Recognition of a peptidyl-prolyl isomerase by an antibody Fv

A phenylalanine in a surface loop is the landmark of this site, and both antibody chains reach toward it. It belongs to a eukaryotic peptidyl-prolyl cis-trans isomerase, an enzyme that speeds rotation about the peptide bond preceding proline. All structures and changes in binding described here come from computation, and none has been checked by measurement.

Target sequence: MFGPTATASHVLVKDRARAEALKAEIEADVAGGAPLRAKFARVAEQHSTCPSAKKGGELGAFKPGQMVKEFDAVVFSGEIGAVLGPVDTQFGSHLILVTDREEAKK

Starting Fv: VH: EVQLLESGGGLVQPGGSLRLSCAASGFSVGTSSMSWVRQAPGKGLEWVSAIFYGFPPPYYADSVKGRFTISRDNSKNTLYLQMNSLRDEDTAVYYCAKLIVKNGHKWFPDWGQGTLVTVSS VL: DIQMTQSPSSLSASVGDRVTITCQASQDIDDNLNWYQQRPGKAPKLLIFEATKLHTGVPSRFSGSGSGTDFTFTISSLQPEDIATYYCQQGYTMSFTFGQGTKLEIK

A model of the two together, with the target as the first chain:
């Protein structure tokens, strides 16, 4: 049985207001020419409260159901290569960058 | 009533291995965040590792990363800590603790009584 | 990692005294600061979470205050059973750190 998989990075911060401010910063810099993945990684390293901050926010690959529902829903439906969120969970507010998604095998 | 009972501590030589267990009652390990915290003799508390419910993978302190593995068996309601490549500085009382995560806040409301690991040549 | 520095490292006080212990974080952690009591030979016990909230069953003589980087733990009137080592702990990141502890003794 083979299900879909997704690869994502995130920035986890205390609350939605902080997440929204960081999203605006990333989008402004990207509009000004900054590479999205590099800028997202720097913001994660500087601000994220998750240990993945040390790896630029990288969470690796995972399947549906491995993360909390709110996070999972965004990762498996969101646009690849866009700054998604903020998504609120029991851990705080997340910005999410989906870098790859594999469809279920038919 | 929440109860946590650690076991598996003992004397081991440097480079050796040991597996700690934490039997839980009064709540489900499988739907909870859980942690190990240690305390070297005469020293302060040091966080070792945690499992966060709904957010794999497990996390580790830098001092133990690559040597220790936290895991659980939901059918036995038990948390484990596999300790490999043990060093003298790993000598400590190891506490199992329930970890609460709520609105971004995180704290340890329930602790076991600890199990002593002594790493000595 | 976020370093947590407690002051003082040890303290002697008389029964009935007001006792104050401080904890400083190496970066802004908002109100993500918890306090624990550890009596000799015993497991730690949670006293205060979210900087100011008393855990269930904790006597009201214990209190906490602060936010950002500077936090204070207070015992309003020291009792003999309060002899212990006290630890702060940041819960801001998922890689927790504790202060080094403050040992409280009776004069």
């Amino acid at each position: 049985m083979f299900g879909p998989t997704a690869t994502a990075s995130h920035v986890l911060v205390k609350d939605r207001a902080r997440a929204e401010a960081l999203k605006a910063e990333i989008e402004a810099d990207v509009a000004g020419g900054a590479p999205l993945r590099a800028k997202f990684a720097r913001v994660a390293e500087q601000h994220s409260t998750c240990p993945s901050a040390k790896k630029g926010g990288e969470l690796g690959a995972f399947k549906p159901g491995q993360m909390v529902k709110e996070f999972d829903a965004v990762v498996f439906s969101g646009e690849i290569g866009a700054v998604l969120g903020p998504v609120d969970t029991q851990f705080g507010s997340h910005l999410i960058l989906v870098t790859d998604r594999e469809e279920a095998k038919k | 009533e929440v109860q946590l009972l650690e076991s598996g501590g003992g004397l081991v030589q440097p480079g050796g291995s040991l597996r700690l267990s934490c039997a839980a009652s009064g709540f489900s390990v499988g739907t909870s965040s859980m942690s190990w915290v240690r305390q070297a003799p005469g020293k302060g508390l040091e966080w070792v590792s945690a499992i966060f419910y709904g957010f794999p993978p497990p996390y580790y302190a830098d001092s133990v990363k690559g040597r220790f593995t936290i895991s659980r068996d939901n059918s036995k309601n038990t948390l484990y800590l596999q300790m490999n490549s043990l060093r003298d500085e790993d000598t400590a009382v190891y506490y199992c603790a329930k970890l609460i995560v709520k609105n971004g806040h995180k704290w340890f409301p329930d602790w076991g009584q600890g199990t002593l690991v002594t790493v000595s040549s | 990692d976020i370093q947590m520095t407690q002051s003082p490292s040890s303290l002697s006080a008389s029964v009935g005294d007001r006792v104050t212990i401080t904890c400083q974080a190496s970066q802004d952690i908002d109100d993500n600061l918890n306090w624990y009591q550890q009596r000799p030979g015993k497991a730690p016990k949670l006293l205060i979470f979210e900087a100011t909230k008393l855990h269930t069953g904790v006597p009201s003589r214990f209190s906490g205050s602060g936010s950002g980087t500077d936090f204070t733990f207070t015992i309003s009137s020291l009792q003999p059973e309060d002899i212990a080592t006290y630890y702060c702990q940041q819960g801001y990141t998922m890689s927790f750190t504790f202060g080094q502890g403050t040992k409280l003794e009776i004069k």

Antibody residues are marked HC (heavy chain) or LC (light chain), and numbering runs sequentially along each chain rather than following an antibody scheme. Unmarked residues belong to the target.

In the starting model, the landmark F91 is surrounded by HC F52, HC F55, HC V101 and LC M94. CDR-H3 makes backbone hydrogen bonds with neighbouring Q90, while CDR-L3 lies along T49, C50 and P51. K14 meets HC H105, LC D31 and LC N32, and K54 forms a salt bridge with HC D62. Each mutant is compared with the parent, meaning the best design so far.

(1) HC F55L, in CDR-H2, is predicted to be tolerated, ranking about level with the parent. The phenylalanine fills a pocket lined by H10, L59, M67, F71, F91 and H94. Leucine reaches only H10 and F91, while LC M94 picks up a contact with L12. Leucine apparently supplies enough nonpolar surface here, but it offers no advantage and is not kept.

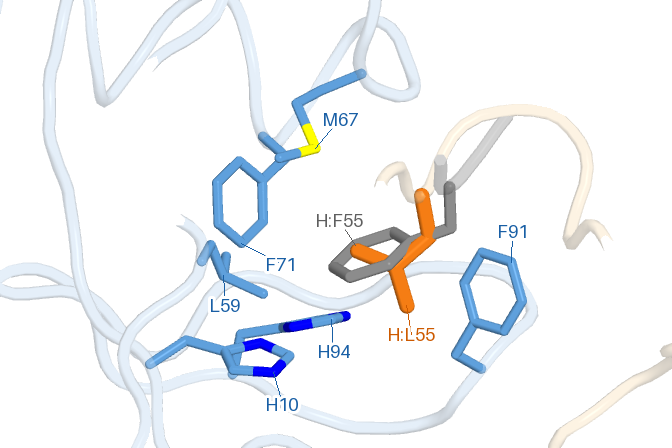
HC F55L with target H10, L59, M67, F71, F91 and H94, showing the old side chain in gray, the new one in orange and target residues in blue. These views use one predicted model apiece and draw its polar contacts as dashes; the text counts only contacts that most of the models share.

(2) With HC F52I, also in CDR-H2, the modelled interaction gets weaker. The original ring rests against F91, whereas the mutant cannot be placed reliably on the target. Isoleucine is hydrophobic but lacks a flat aromatic face, which may be what F91 needs from this position. The parent stays.

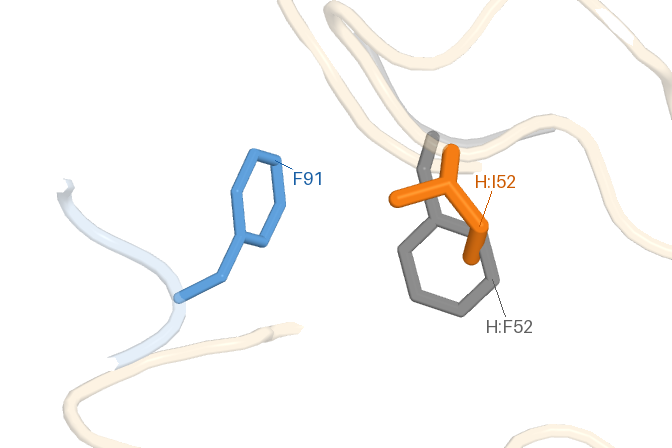
HC F52I beside target F91.

(3) HC N103D, in CDR-H3, ranks much the same as the parent. Asparagine and aspartate both make a backbone-to-backbone hydrogen bond with Q90. Since that bond does not use the side chain, exchanging an amide for a similarly sized carboxylate plausibly matters little. The mutation is not retained.

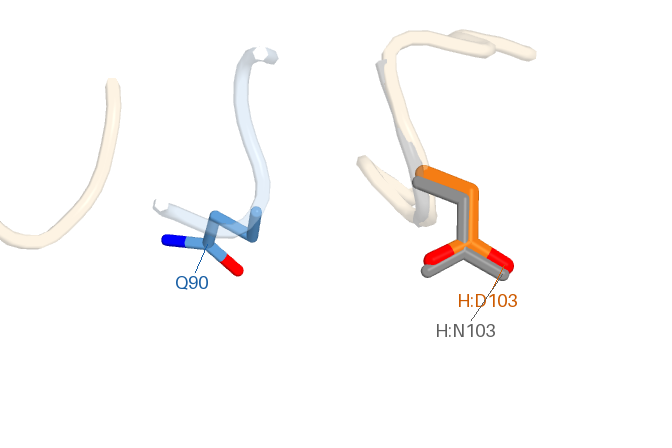
HC N103D beside target Q90.

(4) HC Y53K, in CDR-H2, underperforms badly in silico and is dropped. The tyrosine takes part in a backbone hydrogen bond with Q90; with lysine, the model finds no dependable binding arrangement. That bond alone does not readily explain so large a loss. The ring may support the loop, or a positive charge may be unwelcome here.

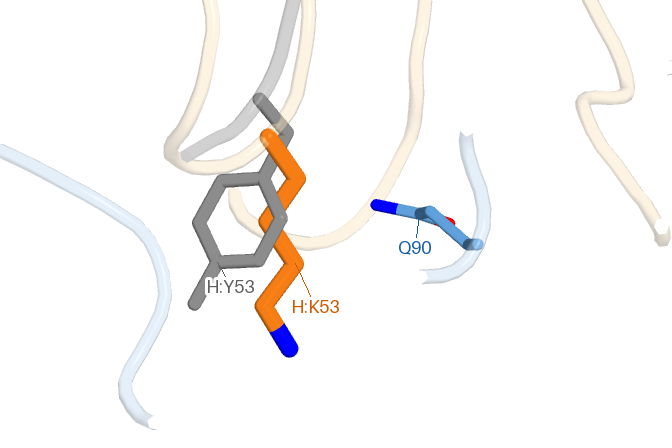
HC Y53K beside target Q90.

(5) The mutant HC F52L ranks worse than the parent, which is retained. In place of the ring contact with F91 there is again an uncertain complex. Leucine and isoleucine branch differently yet both fall short, suggesting that the size or aromatic character of phenylalanine matters more than hydrophobicity alone.

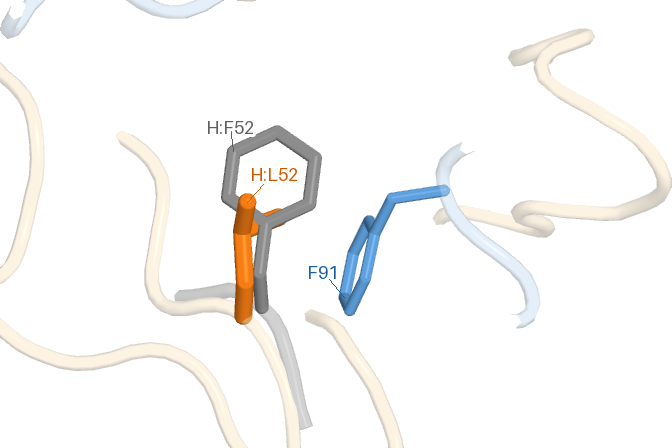
HC F52L beside target F91.

(6) HC K102P, in CDR-H3, is predicted to be severely damaging and is discarded. The lysine only grazes Q90, yet the proline mutant has no trustworthy placement. Proline restricts backbone rotation and lacks an amide hydrogen, so it may distort the stretch where HC N103 and HC G104 bond to Q90.

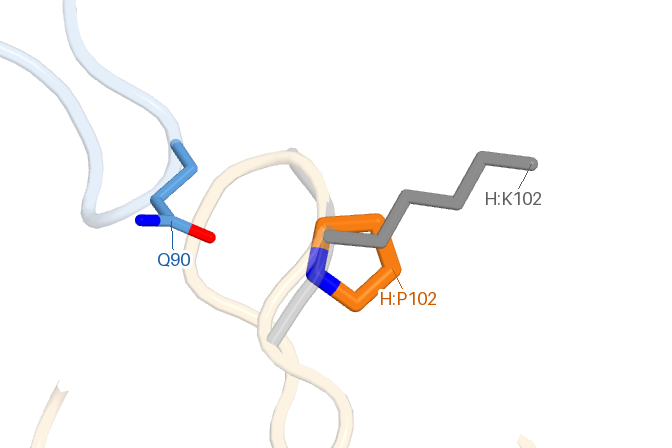
HC K102P beside target Q90.

(7) HC G54V, in CDR-H2, makes the modelled interaction much weaker. Glycine forms a main-chain hydrogen bond with the backbone of V68, but with valine the position of the Fv becomes uncertain. Valine branches at its beta carbon, and bulk so close to the backbone could obstruct this approach. The parent keeps its glycine.

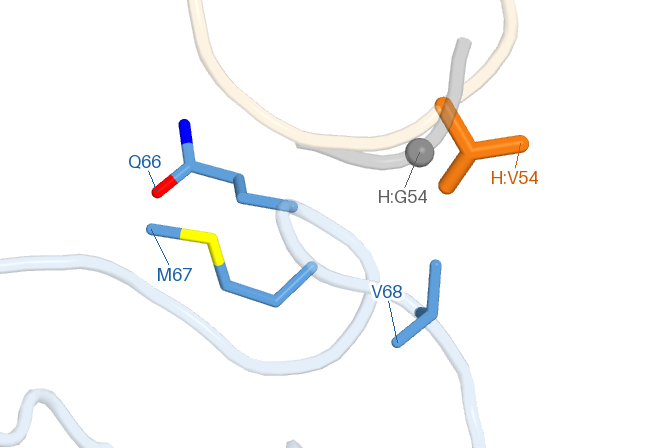
HC G54V near target Q66, M67 and V68.

(8) HC G54F underperforms in silico, though less severely than the valine mutant, and is also set aside. No convincing complex emerges, so the backbone bond to V68 cannot be confirmed. A large, rigid ring may be difficult to accommodate against this target loop.

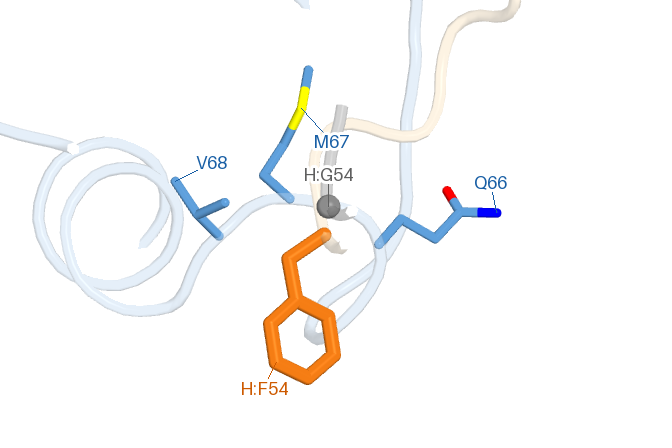
HC G54F near target Q66, M67 and V68.

(9) For HC G54L, the ranking is essentially unchanged. Leucine preserves the backbone bond to V68 and adds side-chain contacts with M67 and V68, while LC D30 comes against K14. Glycine is therefore not obligatory: a flexible side chain that branches farther out seems to fit where valine and phenylalanine do not. The added contacts bring no net gain, and the parent stands.

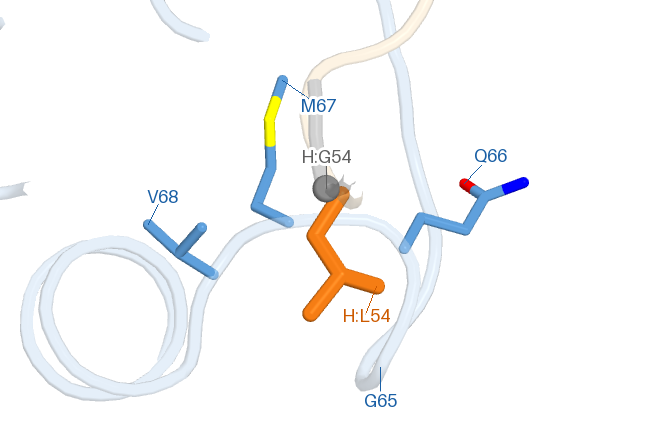
HC G54L near target G65, Q66, M67 and V68.

(10) LC D30T, in CDR-L1, is predicted to be neutral and is not adopted. Aspartate and threonine each make only glancing contact with K14. A negative charge near a lysine might look valuable, but in this parent it appears to contribute little.

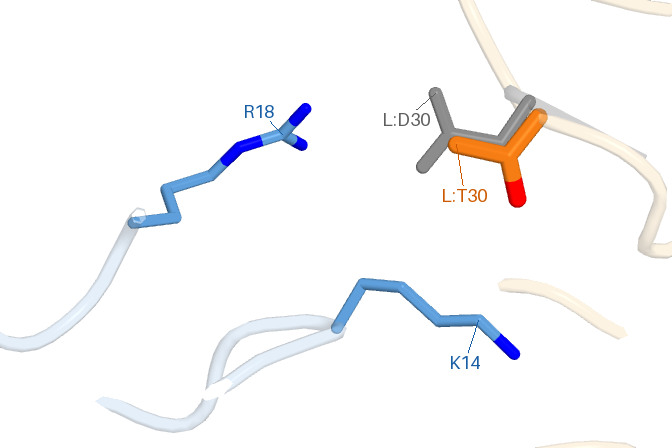
LC D30T near target K14 and R18.

(11) HC G104Q, in CDR-H3, performs on a par with the parent in silico. The backbone hydrogen bond with Q90 survives, and the glutamine also leans on F91. There is evidently room for a side chain, although the cost of ordering a long polar one may cancel the new contact. The mutation is not carried forward.

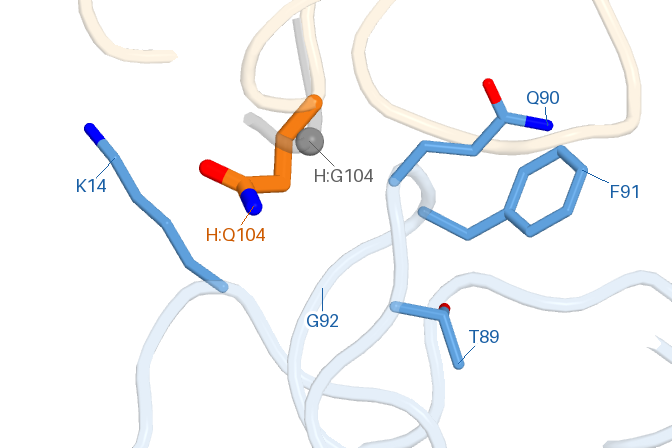
HC G104Q with target K14, T89, Q90, F91 and G92.

(12) HC F55I is predicted to be damaging, and the parent is unchanged. Phenylalanine occupies the pocket between H10, M67, F91 and their neighbours, but the isoleucine mutant settles into no reliable position. Because its isomer leucine is tolerated, shape is the likely cause: beta branching may suit the pocket or the antibody loop poorly.

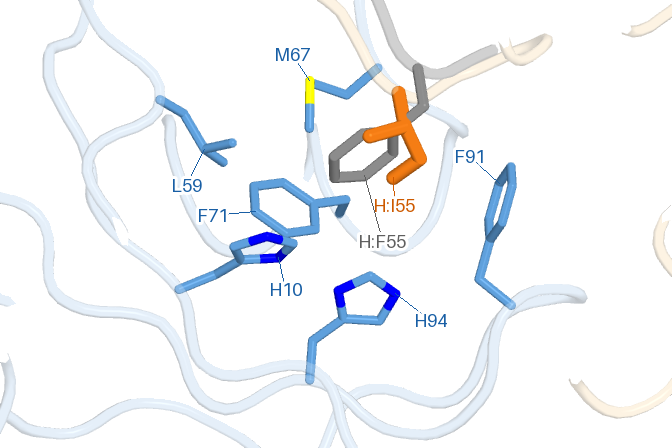
HC F55I with target H10, L59, M67, F71, F91 and H94.

(13) LC D30Y ranks neither better nor worse and is not taken up. Where aspartate merely brushes K14, tyrosine lies against K14 and the helix residue R18, and hydrogen-bonds to R18. Such contacts at the rim may do little more than replace interactions with water. Together with the threonine mutant, this suggests a permissive position.

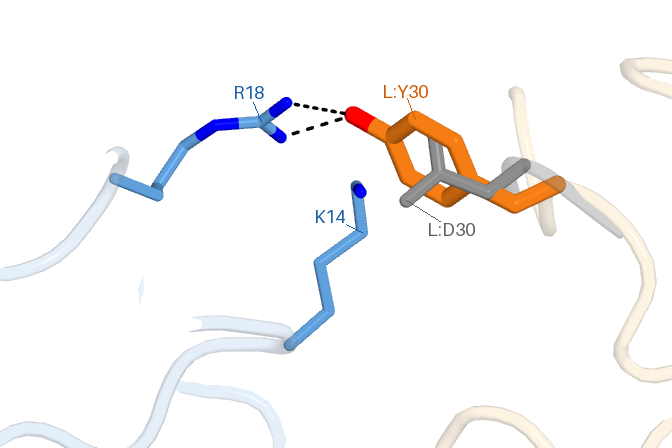
LC D30Y near target K14 and R18.

(14) HC K106I, in CDR-H3, outperforms the parent by a wide margin in silico. Neither lysine nor isoleucine makes persistent contact with the target, so the effect appears indirect. HC G104 and LC Y92 each gain a backbone hydrogen bond with K14, and LC Y92 also comes to rest against it. Isoleucine may stabilise a loop conformation that receives K14, or removing a positive charge may ease that lysine's approach. This mutant becomes the parent.

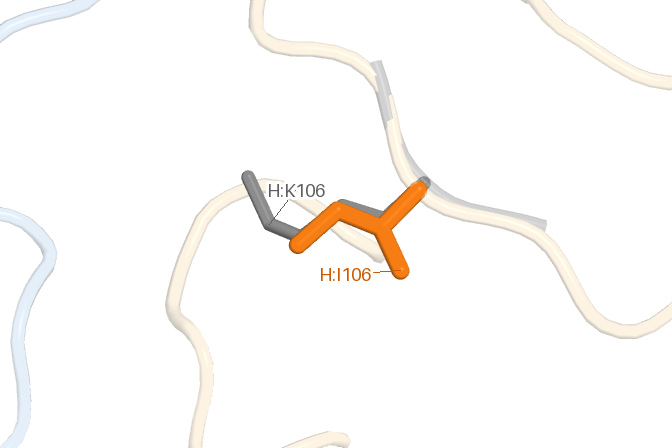
HC K106I, with no target residue close enough to be drawn.

(15) With LC S95L, in CDR-L3, the modelled interaction gets stronger. Serine scarcely reaches P51, a helix residue, whereas leucine sits against its ring. A nonpolar side chain suits the hydrocarbon surface of proline, and this probably outweighs the contact lost between HC Y59 and C50. The mutation joins HC K106I in the parent.

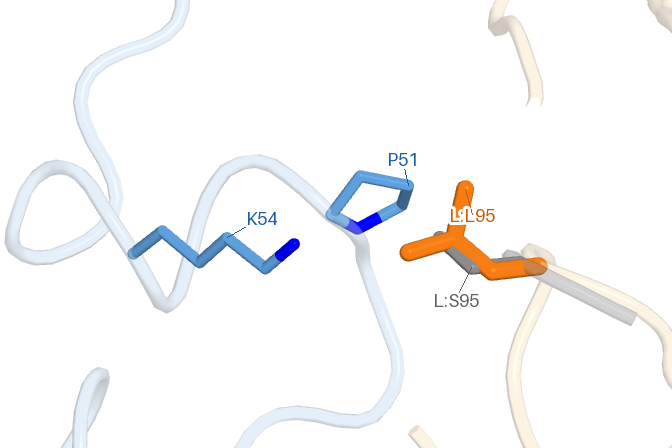
LC S95L near target P51 and K54.

(16) HC G104A is predicted to be advantageous and is kept. Alanine preserves the backbone hydrogen bonds that glycine makes with K14 and Q90, and adds a nonpolar contact with K14. The gain comes even though HC Y53 and HC N103 lose their backbone bonds to Q90. A methyl group may fill a small gap and steady the loop at little cost. Glutamine was neutral here, but in an earlier parent, so the two are not strictly comparable.

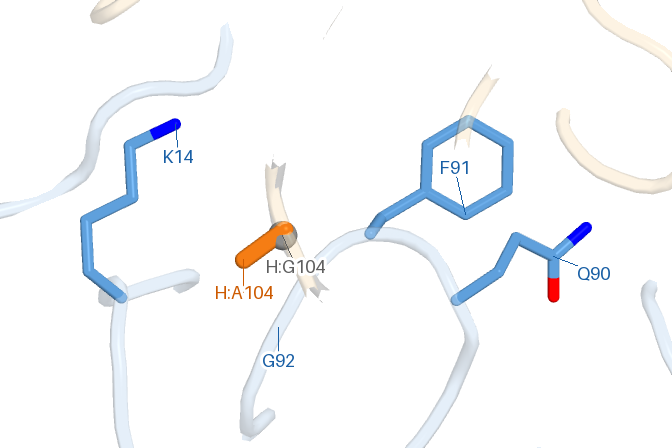
HC G104A with target K14, Q90, F91 and G92.

The best design overall is HC G104A + HC K106I + LC S95L. It ranks far better than the starting Fv, and its interface is predicted with confidence.

Final Fv: VH: EVQLLESGGGLVQPGGSLRLSCAASGFSVGTSSMSWVRQAPGKGLEWVSAIFYGFPPPYYADSVKGRFTISRDNSKNTLYLQMNSLRDEDTAVYYCAKLIVKNAHIWFPDWGQGTLVTVSS VL: DIQMTQSPSSLSASVGDRVTITCQASQDIDDNLNWYQQRPGKAPKLLIFEATKLHTGVPSRFSGSGSGTDFTFTISSLQPEDIATYYCQQGYTMLFTFGQGTKLEIK

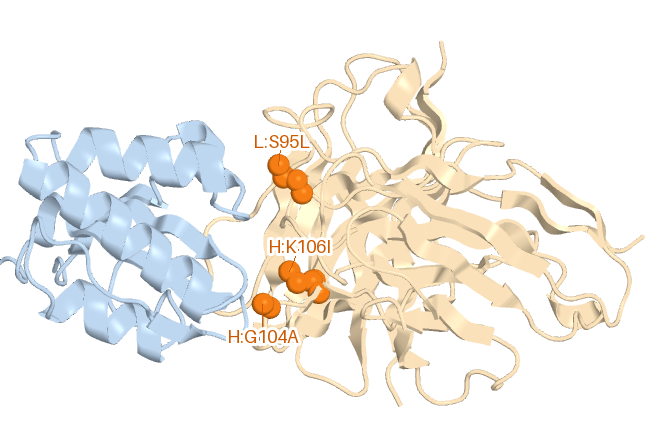
The whole final complex, with the target in pale blue, the Fv in pale orange and side chains that differ from the start as orange spheres.

The predictions favor a nonpolar enclosure for F91, formed by HC F52, HC F55, HC V101 and LC M94. HC 52 does best with its aromatic ring, while HC 55, facing the pocket at H10, M67 and H94, accepts phenylalanine or leucine. Backbone hydrogen bonds hold the surrounding loops: HC G54 to V68, HC A104 to Q90 and LC M94 to T49. K14 is best served by backbone hydrogen bonds and close contact from HC A104 and LC Y92, with isoleucine rather than lysine at HC 106 behind them. P51 favors a hydrophobic partner such as LC L95. At the edges, the final model has salt bridges from HC D62 to K54 and from LC D30 to R18, although LC 30 tolerated other residues in the starting design.

The predictions disfavor leucine or isoleucine at HC 52, lysine at HC 53, valine or phenylalanine at HC 54, isoleucine at HC 55 and proline at HC 102. Extra contacts alone do not ensure stronger predicted binding. The models favor side chains that fit closely while leaving the loops able to meet the target's backbone.